# Mutating a nanobody against a YcfA family protein

Target, a YcfA family protein: MSGLPVISGMQAIKAFSKAGWFPHRQVGSHVVLRKESSRVTLTVPKHKELKPGLLRKLIKASGLTVEEFEALLK

Starting nanobody, numbered sequentially along its chain: ELQLVESGGGLVQAGGSLTVSCAASGFTFSNYIMGWSRQAPGKERELVAYIKDEDFILYEDTVKGRFTISRDNAKNTLYLQMNSLKPEDTAMYYCARLDGGRFGTHYWGQGTQVTVSG

The two are predicted to dock like this:
Amino acid sequence: MSGLPVISGMQAIKAFSKAGWFPHRQVGSHVVLRKESSRVTLTVPKHKELKPGLLRKLIKASGLTVEEFEALLK
Amino acid sequence: ELQLVESGGGLVQAGGSLTVSCAASGFTFSNYIMGWSRQAPGKERELVAYIKDEDFILYEDTVKGRFTISRDNAKNTLYLQMNSLKPEDTAMYYCARLDGGRFGTHYWGQGTQVTVSG
């Protein structure tokens, strides 16, 4: 329950899409996500596993709690 | 006026194949990232596959290798070829145009139902 799982960038993008975050553009190996009516962007490396610090920053920027984000991973 | 009209959904047996299409009008089709998302009963809408051009194609992990997204910019049509269908692929499939503009507006069609039995 507590603590973040080790996941890939594409797993995170799928989870974020369930909260309304969708691809806006790609810059190299990174996918930039946007959500309607939000001025925030999330920049997710799509390869390999995400570093825990980066994932925490993305979740915080999205406005989700870690628990809410973990629920979207299923 | 912007229109996204999906078609081609239906009932199919597990292991079968189906192609869904999205006819787009009212905008310069080739300028936009287009894609498919899906919503199964009781679940959130999720990304399936998105495409801009040959250098930007994304697939969600569980469909990679089974689904192929493509577009025909001359016909303003988006496609999703679905092979090796599984019951968990059952969902309403939505065509999406993602707005690259400053407000990030996303446009969705009405959806086309895909039901995989077996």
């Amino acid at each position: 329950m507590s603590g973040l799982p080790v996941i890939s960038g594409m797993q995170a993008i799928k989870a974020f899409s369930k909260a309304g975050w969708f691809p806006h553009r790609q810059v190299g190996s990174h996918v930039v996500l946007r959500k309607e009516s939000s001025r925030v962007t999330l920049t997710v490396p799509k390869h390999k596993e995400l570093k825990p610090g980066l994932l925490r920053k993305l979740i915080k920027a999205s406005g989700l709690t870690v628990e809410e984000f973990e629920a979207l991973l299923k | 006026e912007l229109q996204l009209v999906e078609s081609g959904g239906g009932l199919v047996q597990a292991g079968g194949s189906l192609t869904v299409s999205c006819a787009a009008s009212g905008f310069t089709f080739s300028n936009y990232i287009m894609g498919w998302s899906r919503q199964a009963p009781g679940k959130e809408r999720e990304l399936v596959a998105y495409i801009k051009d040959e250098d930007f194609i994304l697939y969600e992990d569980t469909v990679k290798g089974r689904f192929t997204i493509s577009r025909d910019n001359a016909k303003n049509t988006l496609y999703l070829q679905m092979n090796s269908l599984k019951p968990e692929d059952t969902a309403m499939y939505y065509c999406a145009r993602l707005d690259g503009g400053r407000f990030g507006t996303h446009y969705w069609g009405q959806g086309t139902q895909v039901t995989v039995s077996g």

None of these binders was made or tested, so all structures and outcomes are computed predictions.

## Tyr59→Glu and Arg102→Glu

Does the binder attach better after Tyr59→Glu and Arg102→Glu?

Prediction: Yes, it attaches better, and this candidate becomes the incumbent, the design to beat. In CDR3, Glu102 keeps arginine's backbone hydrogen bond to target Arg34 and adds a salt bridge to target Arg39. An acid plausibly suits these basic neighbours. Position 59 in CDR2 still only grazes target Met10, while binder Phe56 gains contact with target Arg25. Neither mutation can be credited alone.

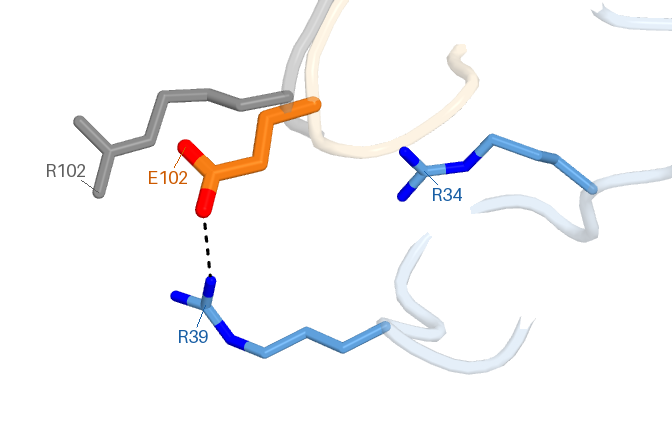
Arg102→Glu, with the old side chain gray, the new one orange, and target Arg34 and Arg39 blue. Here and below, any dashes link polar atoms that lie close in one sampled model; the description keeps to bonds found in a majority of the models.

## Ile33→Arg and Ile57→Gln

Is the candidate with Ile33→Arg and Ile57→Gln a downgrade from the incumbent?

Prediction: Yes, a large downgrade. In CDR1, Ile33 rests against target His24, whereas Arg33 meets target Phe22 and forms a salt bridge with Glu36. Position 57 in CDR2 loses its faint contact with target Lys46. The binder sits differently, so the new bridge may come at the expense of the original fit.

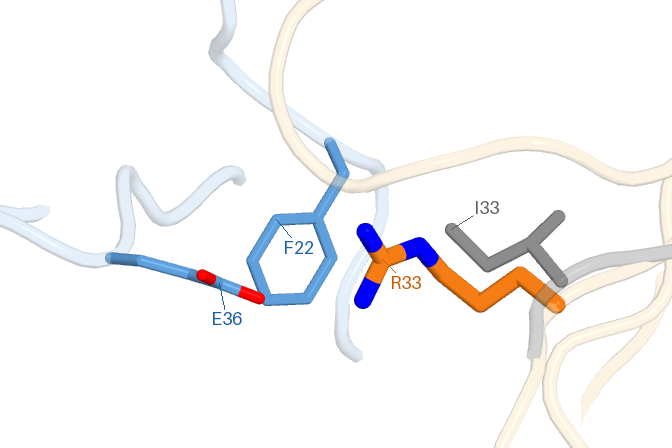
Ile33→Arg near target Phe22 and Glu36, with the old binder overlaid on the new pose.

## Phe56→Arg

Is Phe56→Arg a help, a hindrance, or neither?

Prediction: A serious hindrance. Phe56 in CDR2 lies against target strand residues Arg25 and Gln26, and the candidate has no reliable placement. Swapping a flat ring for a positive charge beside Arg25 could cost packing and add repulsion.

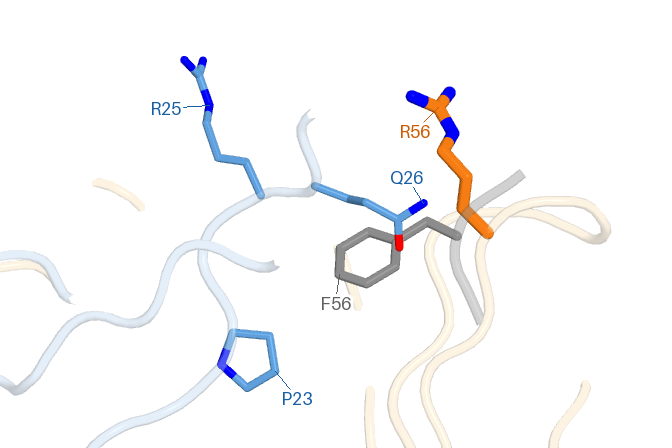
Phe56→Arg overlaid on the earlier pose, near target Pro23, Arg25 and Gln26.

## Ile33→Tyr and Phe103→Gln

Do Ile33→Tyr and Phe103→Gln improve attachment?

Prediction: No, the binder attaches far less well. In the incumbent, Ile33 contacts target His24, and Phe103 in CDR3 leans on target Arg39. The candidate's pose is uncertain. Added bulk at 33, the lost ring at 103, or both could be responsible.

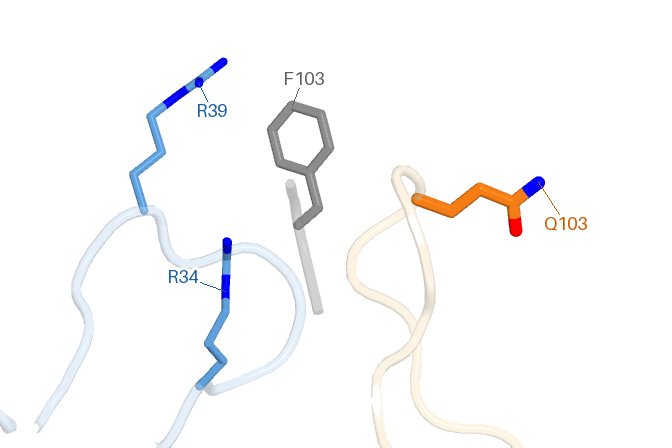
Phe103→Gln overlaid on the earlier pose, near target Arg34 and Arg39.

## His106→Ile

Should His106→Ile count as a downgrade?

Prediction: No, an upgrade, and it joins Glu59 and Glu102 in the incumbent. Both side chains at this CDR3 position pack against target Phe22. Since the partner is unchanged, the likely gain is that nonpolar isoleucine suits the hydrophobic ring better than polar histidine does.

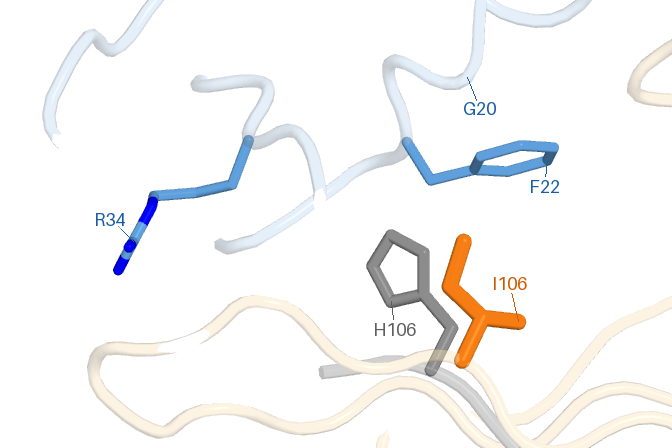
His106→Ile near target Gly20, Phe22 and Arg34.

## Lys52→Leu

Does Lys52→Leu help binding, hinder it, or do neither?

Prediction: It hinders greatly. Lys52 in CDR2 has no stable contact with the target, yet with leucine the binder cannot be placed with confidence. The contacts do not explain this loss.

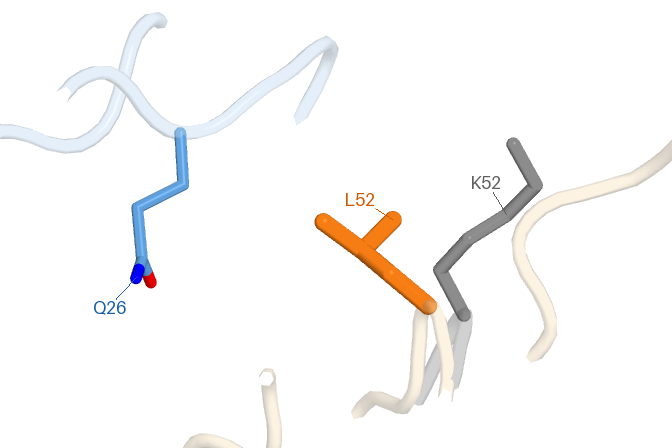
Lys52→Leu overlaid on the earlier pose, near target Gln26.

## Phe56→Arg with Ile106 in place

With Ile106 present, does the binder attach better after Phe56→Arg?

Prediction: No, it attaches much less well. The ring that lay against target Arg25 and Gln26 is gone, and again no dependable pose emerges. The gain at 106 apparently cannot compensate.

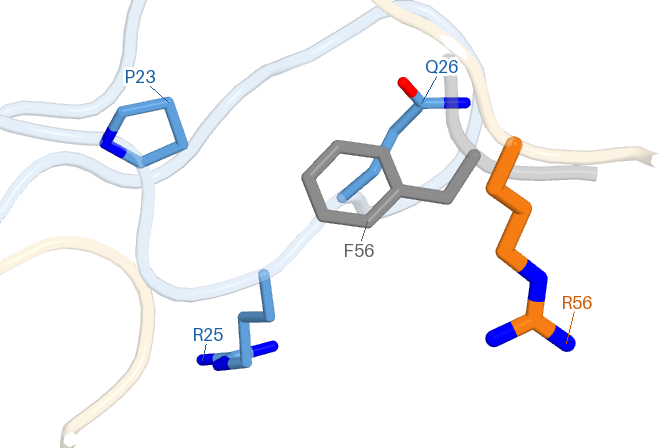
Phe56→Arg superimposed on the earlier pose, beside target Pro23, Arg25 and Gln26.

## Asp55→Ser

Is Asp55→Ser a step down from the incumbent?

Prediction: No, essentially a lateral move, so Asp55 stays. This CDR2 aspartate only brushes target Gln26, while serine makes a backbone hydrogen bond to it. The bond may simply replace one to water, yielding little net benefit.

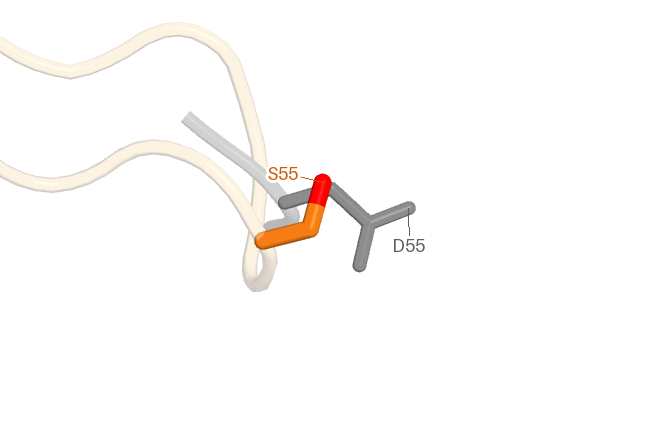
Asp55→Ser, with no target residue near enough to draw.

## Ile33→Ser

What is the verdict on Ile33→Ser: help, hindrance, or neither?

Prediction: A major hindrance. Serine gives up the contact with target His24. Binder Tyr50 shifts from target Phe22 to Pro23, while binder Glu46 and Leu98 lose their packing against target Lys14 and Pro23, respectively. The effect appears to spread well beyond the mutated site.

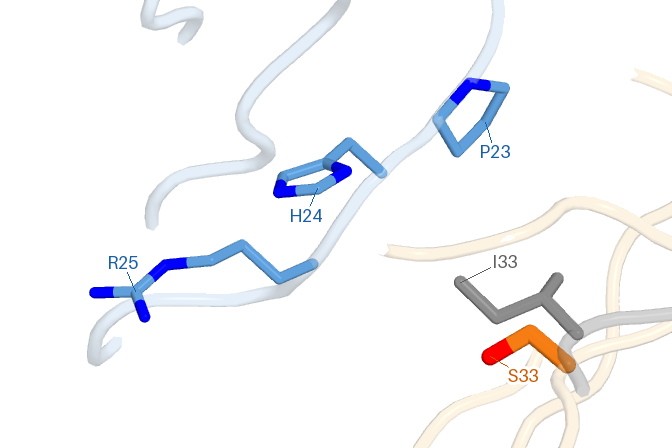
Ile33→Ser near target Pro23, His24 and Arg25.

## Ile33→Ser and Gly100→Ser

Does pairing Ile33→Ser with Gly100→Ser give better attachment than the incumbent's?

Prediction: No, much poorer attachment. Ser33 only skims target His24, as does CDR3 position 100 before and after. Binder Asp99 gains a backbone hydrogen bond to that histidine, but binder Tyr50 again trades target Phe22 for Pro23, and binder Glu46 stops packing against target Lys14. The extra bond seems insufficient.

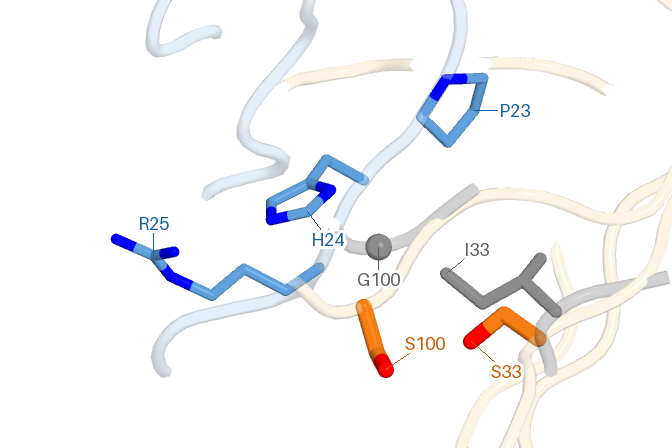
Ile33→Ser and Gly100→Ser near target Pro23, His24 and Arg25.

## Lys52→Leu and Phe56→Arg

Do Lys52→Leu and Phe56→Arg together amount to a downgrade?

Prediction: Yes, a steep one, as each is alone. Leu52 reaches target Pro23, where lysine had no steady partner. Arg56 contacts target Gln26 and hydrogen-bonds to its backbone, but lacks the ring's contact with target Arg25. Binder Glu46 and Leu47 lose packing against target Lys14 and Phe22, respectively, which may outweigh the local gains.

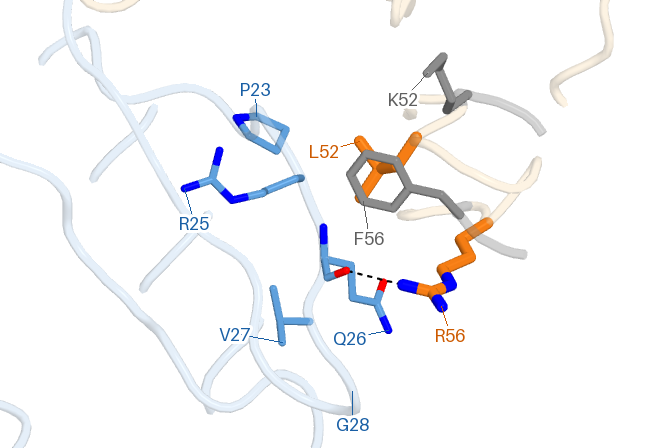
Lys52→Leu and Phe56→Arg near target Pro23 and Arg25 through Gly28.

## Lys52→Leu and Phe103→Asp

Are Lys52→Leu and Phe103→Asp a help, a hindrance, or neither?

Prediction: A severe hindrance. The incumbent's Phe103 shares a backbone-to-backbone hydrogen bond with target Ser37, while the candidate has no trustworthy pose. Lys52→Leu is very damaging alone, so this says little about Asp103.

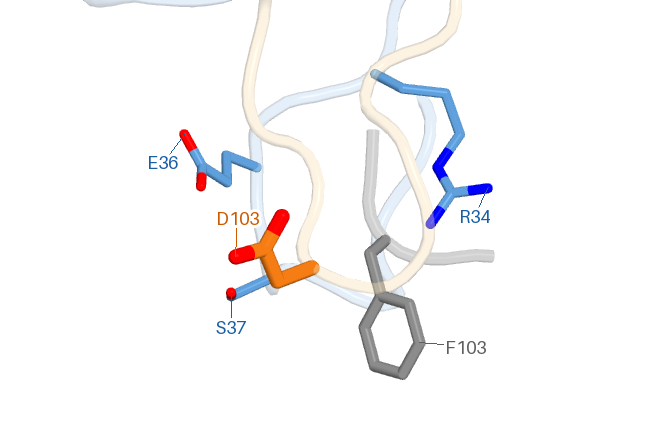
Phe103→Asp overlaid on the earlier pose, near target Arg34, Glu36 and Ser37.

## Ile33→Ser and Lys52→Leu

Does the binder hold on better with Ile33→Ser and Lys52→Leu?

Prediction: No, far less well. The isoleucine that met target His24 is gone, and the pose is too uncertain to assign new contacts. Each mutation is harmful alone, and neither rescues the other.

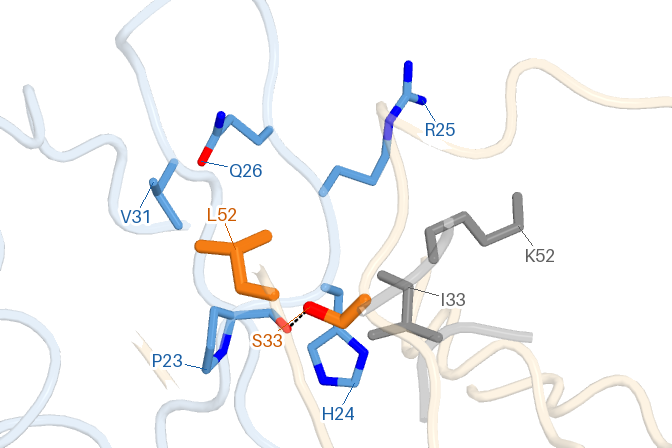
Ile33→Ser and Lys52→Leu near target Pro23 through Gln26 and Val31.

## Ile33→Gly

Should Ile33→Gly be considered a downgrade?

Prediction: No, essentially a sideways move, and Ile33 stays. As with serine, the contact with target His24 disappears, binder Tyr50 moves from target Phe22 to Pro23, and binder Leu98 leaves that proline. These changes alone therefore cannot explain serine's penalty. With glycine, binder Glu46 stays against target Lys14 and binder Phe56 gains target Val31, which may account for the difference.

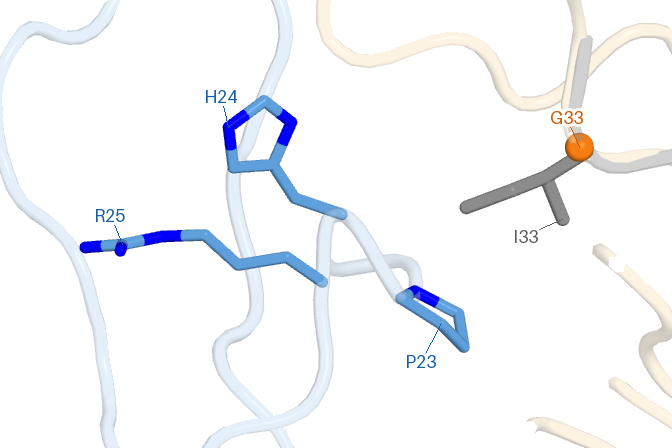
Ile33→Gly near target Pro23, His24 and Arg25.

## Phe56→Thr

Does Phe56→Thr help, hinder, or make no difference?

Prediction: It hinders badly. Without the ring against target Arg25 and Gln26, no convincing pose is found. Threonine is uncharged, so lost aromatic packing explains both substitutions at 56 better than repulsion does.

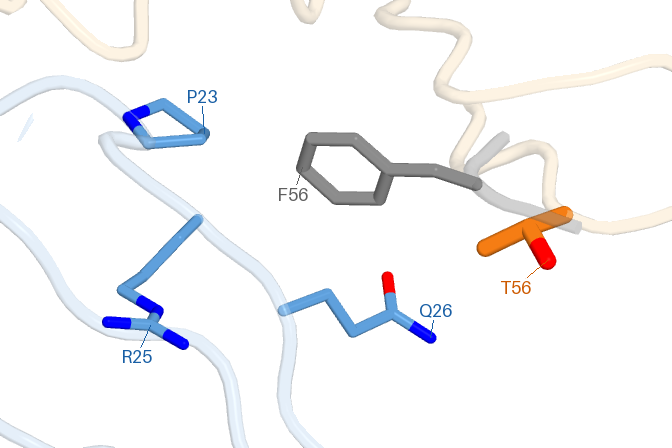
Phe56→Thr near target Pro23, Arg25 and Gln26.

## Ile33→Ser and Phe103→Asp

Is attachment better after Ile33→Ser and Phe103→Asp?

Prediction: No, the binder attaches less well. Ser33 loses target His24, and Asp103 only grazes target Arg34 and Ser37, without the former backbone bond to Ser37. The drop is smaller than with Ile33→Ser alone, perhaps because binder Glu46 keeps its packing against target Lys14.

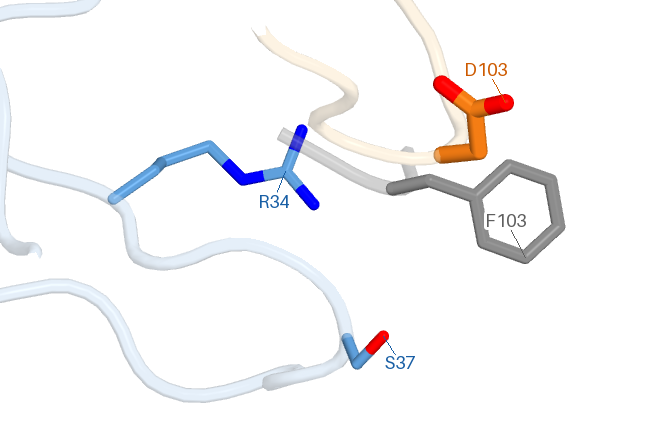
Phe103→Asp near target Arg34 and Ser37.

## Tyr59→Glu, Arg102→Glu and His106→Ile together

The best design carries these three mutations. It has a confidently modelled interface and is predicted to bind far better than the starting nanobody.

Final sequence: ELQLVESGGGLVQAGGSLTVSCAASGFTFSNYIMGWSRQAPGKERELVAYIKDEDFILEEDTVKGRFTISRDNAKNTLYLQMNSLKPEDTAMYYCARLDGGEFGTIYWGQGTQVTVSG

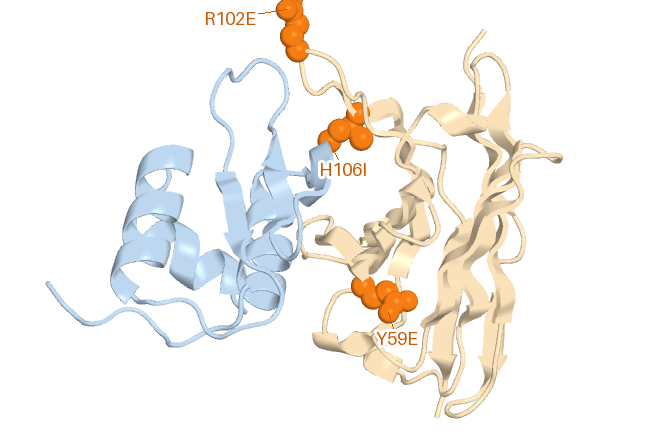
The final complex, with the target pale blue, the binder pale orange, and Glu59, Glu102 and Ile106 as orange spheres.

The predictions favor nonpolar and aromatic side chains over the target's strands. Binder Leu47, Tyr50, Leu98, Ile106 and Trp108 gather around target Phe22, and binder Leu47, Leu58 and Leu98 cover target Pro23. Isoleucine is preferred to histidine at 106, and phenylalanine is the best residue tried at 56, against target Arg25 and Gln26.

They also favor acids near the target's basic residues. Framework Glu46 and Glu60 form salt bridges with Lys14 on a target helix, and binder Glu44 and Glu46 meet target Lys18. Glu59 and Glu102 are supported only as a pair. In the final model, Glu102 keeps its backbone bond to target Arg34, but its bridge to Arg39 is no longer seen.

The predictions argue against arginine or threonine at 56, serine at 33, and leucine at 52, even though Lys52 has no steady target contact. Position 33 tolerates glycine, while arginine and tyrosine there fare poorly in the pairs tried. A new hydrogen bond or salt bridge is best judged by whether the surrounding packing survives it.